The target is an aspartyl-tRNA synthetase from Nautiliaceae, or possibly one domain of it. Its binding site combines a face of strands, mixing charged and hydrophobic side chains, with nearby loops and the C-terminal tail.

Target sequence: MNKLPLINLKKNDVFKIVDFDDSCKNLKQRLIDLGIAKNQMGQVINKSLFGPIEIDIDGRKIAIGRGMAKKIFVKKFECPLF

Starting antibody Fv: VH: QVQLVQSGAEVKKPGASVKVSCKASGYIPRFSTALWVRQAPRQGLEWMGMIYVVSGDTRYAQKFKDRVTMTRDTSTSTVYMELSSLRSEDTAVYYCARYDFDPDTGTWKAYWGQGTLVTVSS VL: DIVMTQTPLSLSVTPGQPASISCRSSESLLHSDGKNLLYWYLHKPGQPPQLLIYLASNRYSGVPDRFSGSGSGTDFTLKISRVEAEDVGVYYCMQSLKIPPTFGGGTKVEIK

All structures and binding effects here were computed rather than measured, so however plausible, they remain predictions. Binder residues are marked HC (heavy chain) or LC (light chain) and numbered sequentially along each chain; unmarked residues are the target's.

## Candidate 1: HC R30D

HC R30D reversed the charge of a CDR-H1 arginine that formed a salt bridge with D56. Predicted binding deteriorated versus the starting design, which remained the current lead. The aspartate found no lasting partner, probably because an acid cannot pair with D56 and may repel it.

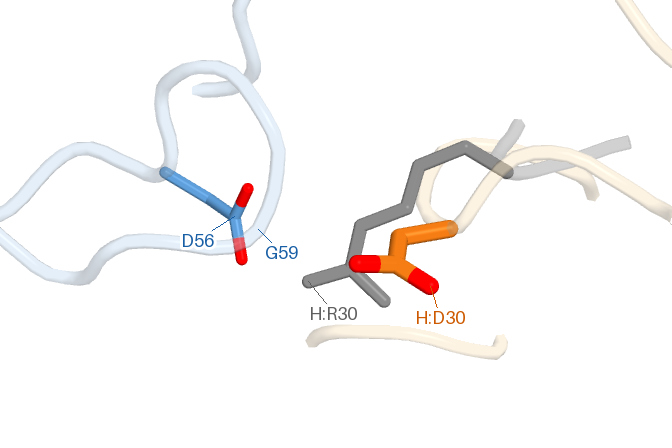
HC R30D near D56 and G59, with the old side chain gray, the new one orange and target residues blue. The close-ups each come from a single predicted structure, whose polar contacts are dashed; the text counts only contacts that most of the models share.

## Candidate 2: HC F31P

HC F31P replaced the neighbouring ring, which lay against V14, M41, G42 and Q43. Relative to the current lead, modelled association was essentially unaltered, and the mutation was not kept. Proline retained only V14 and Q43, while contacts around the tail rearranged. Either the lost packing mattered little or those adjustments compensated.

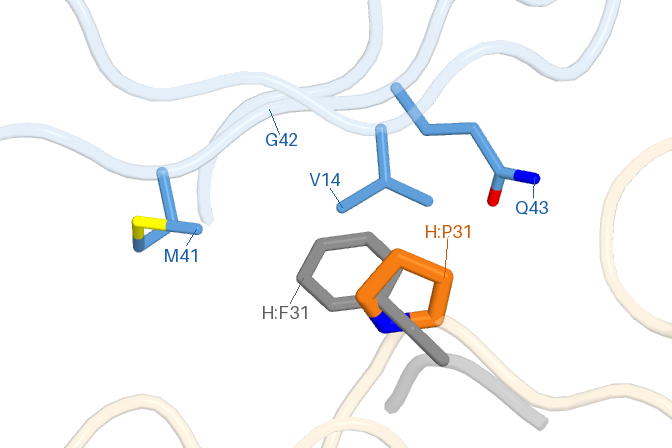
HC F31P with target V14, M41, G42 and Q43.

## Candidate 3: HC Y52L

In CDR-H2, HC Y52L replaced a tyrosine resting on N12. The predicted verdict was neutral, so the lead stood. The pose shifted: leucine met I45, HC S55 lost its hydrogen bond to N12, and HC D57 paired with K61 but also approached the like-charged E54. Gains and losses may have cancelled.

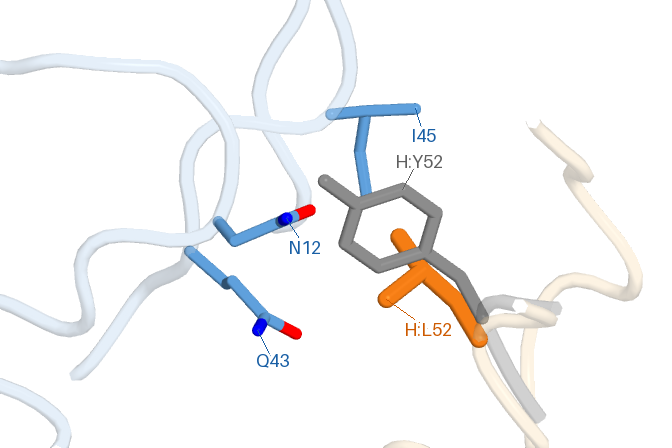
HC Y52L with target N12, Q43 and I45, the old binder superposed on the new pose.

## Candidate 4: LC S96Y

LC S96Y enlarged a CDR-L3 serine that touched L81. Computed binding held steady versus the current lead, and serine stayed. The tyrosine contacted F82 instead, and LC Y39 engaged P80 and L81 as several heavy-chain contacts with the tail disappeared. The grip seems to have been merely redistributed.

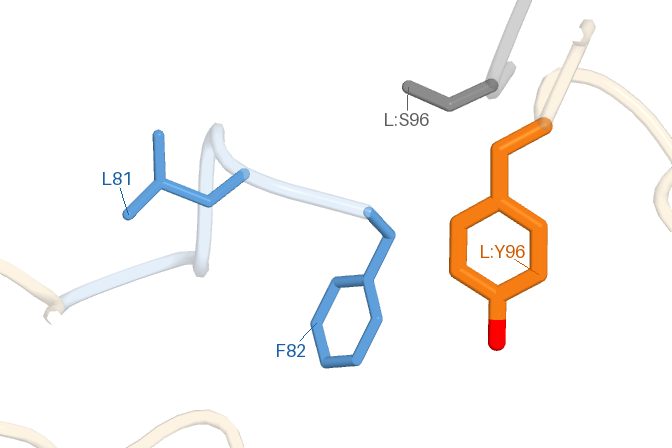
LC S96Y with target L81 and F82.

## Candidate 5: HC G106E

HC G106E added an acidic side chain in CDR-H3, where glycine only grazed F77. Relative to the current lead, it strengthened the predicted association and was carried forward. Glutamate formed salt bridges with K16 and K75 and lay against F77. Reaching two lysines without sacrificing other contacts likely explains the gain.

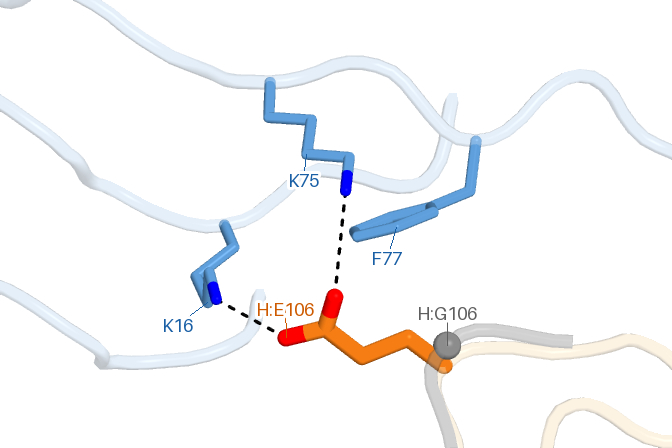
HC G106E with target K16, K75 and F77.

## Candidate 6: HC W108F

HC W108F shrank a CDR-H3 tryptophan that covered V14, E78, C79 and P80 and hydrogen-bonded to the E78 backbone. The computed verdict was unfavorable, and tryptophan stayed. Phenylalanine still contacted E78 through P80 but lost V14 and the hydrogen bond, suggesting that the indole's breadth, its NH or both mattered.

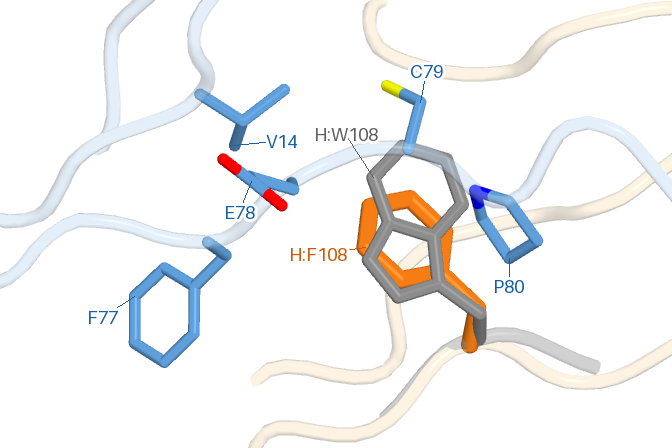
HC W108F with target V14 and F77 through P80.

## Candidate 7: HC Y52L

HC Y52L again replaced the tyrosine on N12, now alongside HC E106. Predicted binding deteriorated versus the current lead, which was retained. Leucine touched N12 and I45 in a shifted pose. HC D57 traded its K11 salt bridge for K61, and hydrogen bonds from HC S55 to N12 and HC W47 to L81 were lost. These losses may have tipped the balance, though the contacts do not clearly explain why the background mattered.

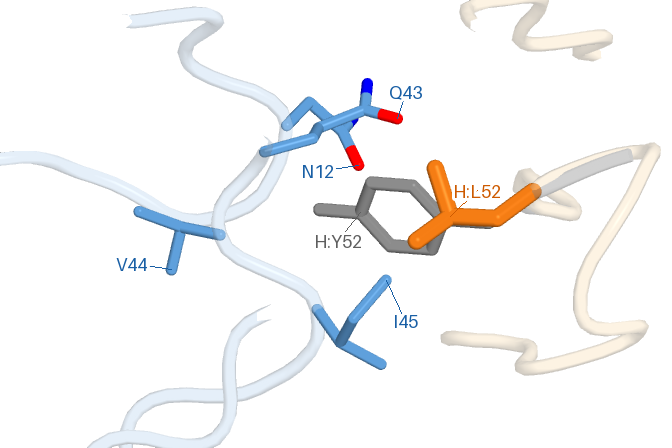
HC Y52L with target N12, Q43, V44 and I45, the old binder superposed on the new pose.

## Candidate 8: HC L35W

HC L35W enlarged a CDR-H1 leucine that touched the terminal F82. Relative to the current lead, it weakened the modelled association and was dropped. Tryptophan reached both L81 and F82, and LC Y39 gained a hydrogen bond to P80, but HC W47 lost its bond to L81. The bulk may have crowded the tail.

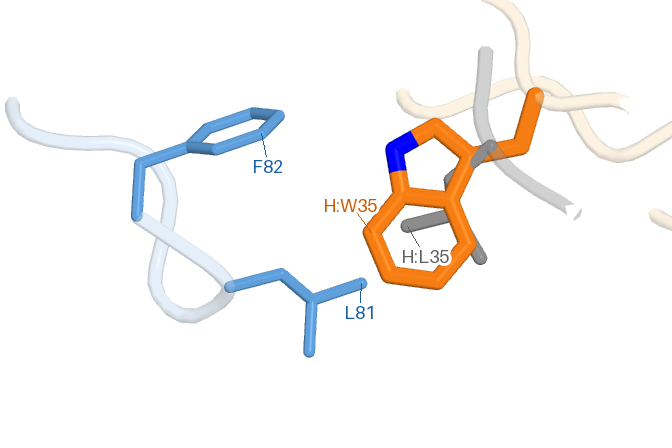
HC L35W with target L81 and F82.

## Candidate 9: HC W108I

HC W108I put a branched aliphatic residue in place of the indole spanning V14 and E78 through P80. The predicted verdict was strongly unfavorable, and the lead stood. Isoleucine merely brushed P80 and made no hydrogen bond. Since phenylalanine had cost less, a flat aromatic face appears important along this stretch.

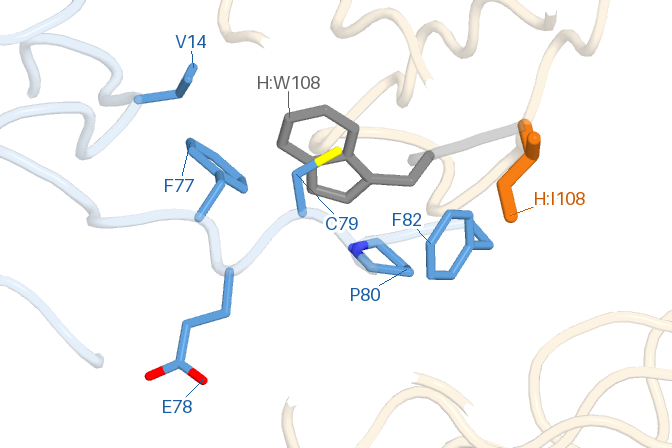
HC W108I with target V14, F77 through P80, and F82.

## Candidate 10: HC F31Y

HC F31Y added a hydroxyl to the ring lying on V14, M41, G42 and Q43. Computed binding improved over the current lead, and the mutation was kept. Tyrosine preserved that packing and hydrogen-bonded to the D56 side chain and the backbones of D56 and D58. Anchoring the ring at the patch's polar edge probably helped, although hydrogen bonds to the tail also changed.

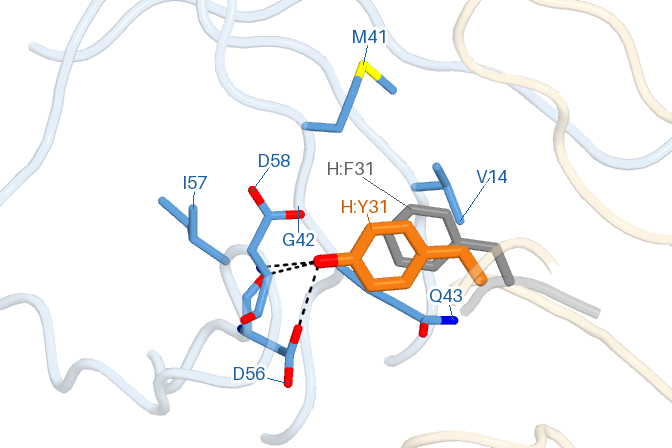
HC F31Y with target V14, M41 through Q43, and D56 through D58.

## Candidate 11: HC Y31Q

HC Y31Q exchanged that tyrosine, with its packing and its bonds to D56 and D58, for a flexible amide. Relative to the current lead, predicted association weakened, so tyrosine stayed. Glutamine touched only V14. Polarity alone was apparently insufficient without a rigid ring to position the hydrogen-bonding group.

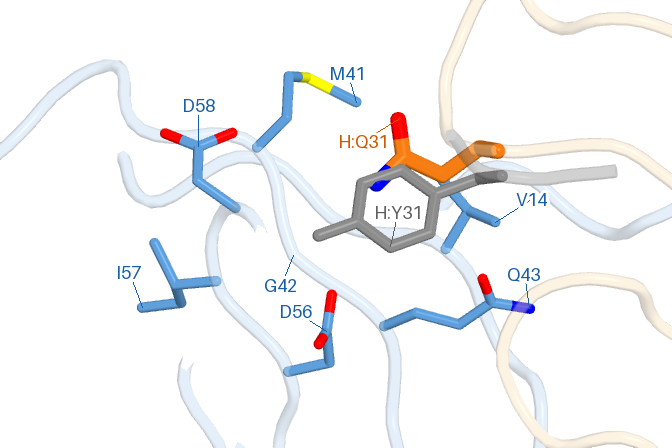
HC Y31Q with target V14, M41 through Q43, and D56 through D58.

## Candidate 12: HC E106V

HC E106V removed the glutamate that bridged K16 and K75 and leaned on F77. The modelled verdict was unfavorable, and glutamate was retained. Valine kept the F77 contact but neither salt bridge, pointing to charge as the main asset here.

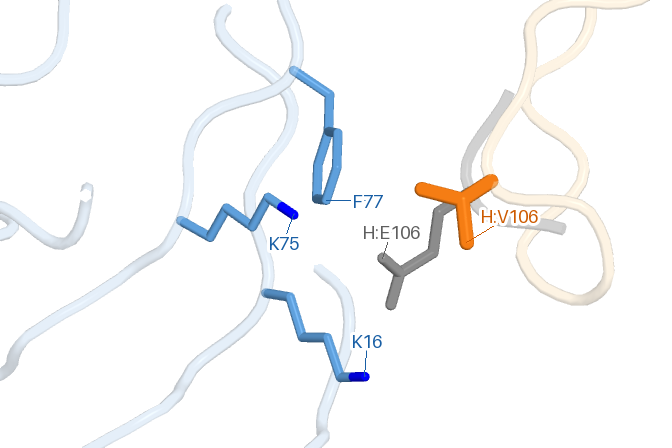
HC E106V with target K16, K75 and F77.

## Candidate 13: HC Y99V

HC Y99V trimmed a CDR-H3 tyrosine that by then contacted C79 and L81. Predicted binding held steady versus the current lead, which went unchanged. Valine kept only C79, while HC W108 picked up F77. This ring seemed largely dispensable.

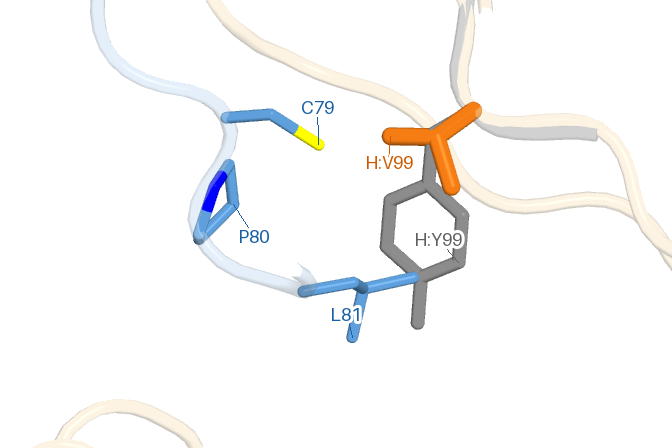
HC Y99V with target C79, P80 and L81.

## Candidate 14: LC P101H

LC P101H replaced a CDR-L3 proline that had no persistent target contact. Relative to the current lead, it strengthened the computed association and was adopted. Histidine settled against F82, as did HC Y99, and HC W108 gained packing and a backbone hydrogen bond at F77. The benefit may reflect both the direct contact and a better-seated tail.

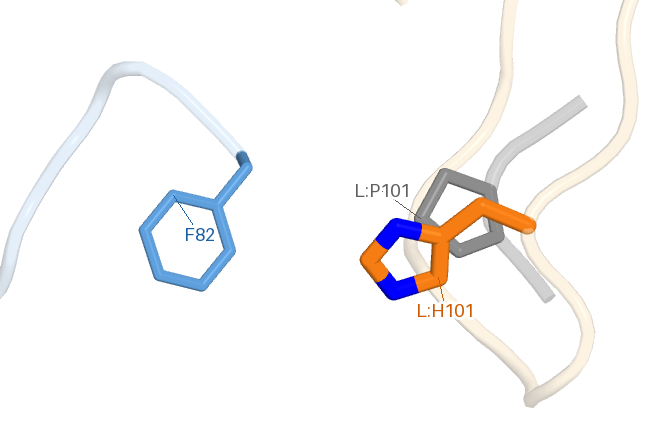
LC P101H with target F82.

## Candidate 15: HC W108D

HC W108D substituted a small acid for the tryptophan, which now covered V14 and F77 through L81 and bonded to the F77 and E78 backbones. The predicted verdict was strongly unfavorable, and the mutation was discarded. Aspartate only skimmed E78 and P80. As with isoleucine, losing the aromatic surface likely dominated, perhaps compounded by repulsion from E78.

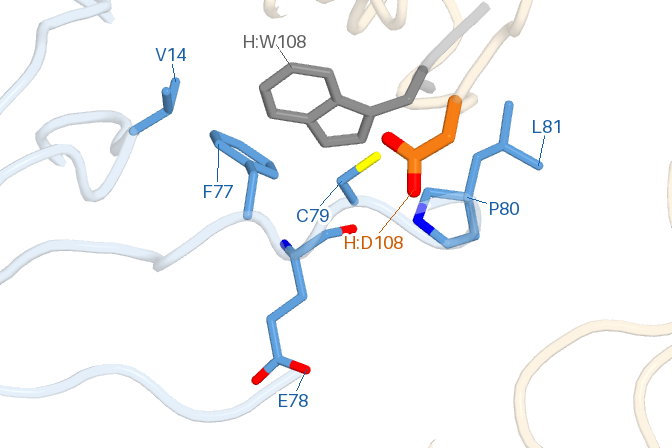
HC W108D with target V14 and F77 through L81.

## Candidate 16: LC Y39F

LC Y39F removed the hydroxyl from a CDR-L1 tyrosine that touched L81 and F82 and hydrogen-bonded to the P80 and F82 backbones. Modelled binding held steady versus the current lead, and tyrosine stayed. Phenylalanine kept the packing without either bond, so those bonds may have done little more than repay the cost of displacing water.

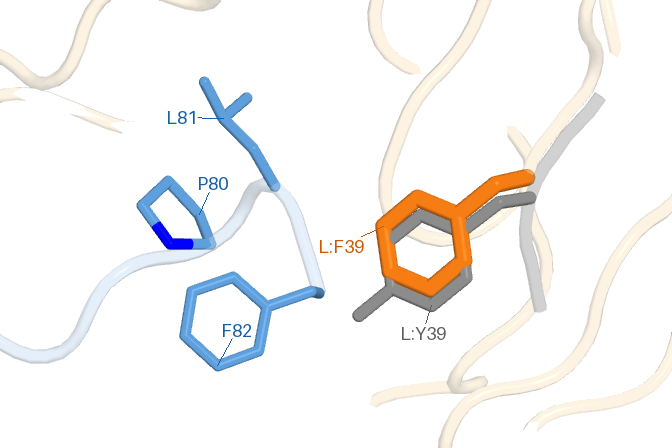
LC Y39F with target P80, L81 and F82.

## What the predictions favored

The best design was candidate 14, combining HC G106E, HC F31Y and LC P101H, and its predicted binding was far better than the starting design's.

Final sequence: VH: QVQLVQSGAEVKKPGASVKVSCKASGYIPRYSTALWVRQAPRQGLEWMGMIYVVSGDTRYAQKFKDRVTMTRDTSTSTVYMELSSLRSEDTAVYYCARYDFDPDTETWKAYWGQGTLVTVSS VL: DIVMTQTPLSLSVTPGQPASISCRSSESLLHSDGKNLLYWYLHKPGQPPQLLIYLASNRYSGVPDRFSGSGSGTDFTLKISRVEAEDVGVYYCMQSLKIPHTFGGGTKVEIK

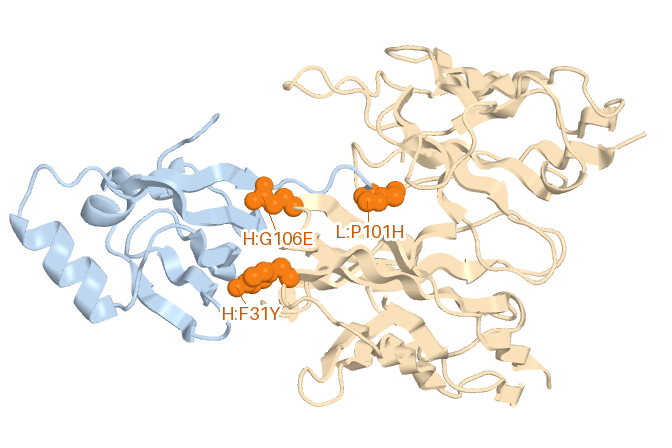
The final complex, with the target pale blue, the binder pale orange and the side chains of HC Y31, HC E106 and LC H101 as orange spheres.

Above all, the predictions favored tryptophan at HC 108, spread across V14 and the tail and bonded to its backbone. On the strands they favored complementary charges, with arginine at HC 30 for D56 and glutamate at HC 106 for K16 and K75, plus a tyrosine at HC 31 that both packed and hydrogen-bonded. Around F82 they preferred histidine at LC 101 and a modestly sized leucine at HC 35.

They disfavored smaller residues at HC 108, especially nonaromatic ones, along with an acid at HC 30, glutamine for tyrosine at HC 31, loss of charge at HC 106 and tryptophan at HC 35. Leucine at HC 52 moved the pose and was neutral at best. HC 99, LC 39 and LC 96 each tolerated the one mutation tried, without predicted gain.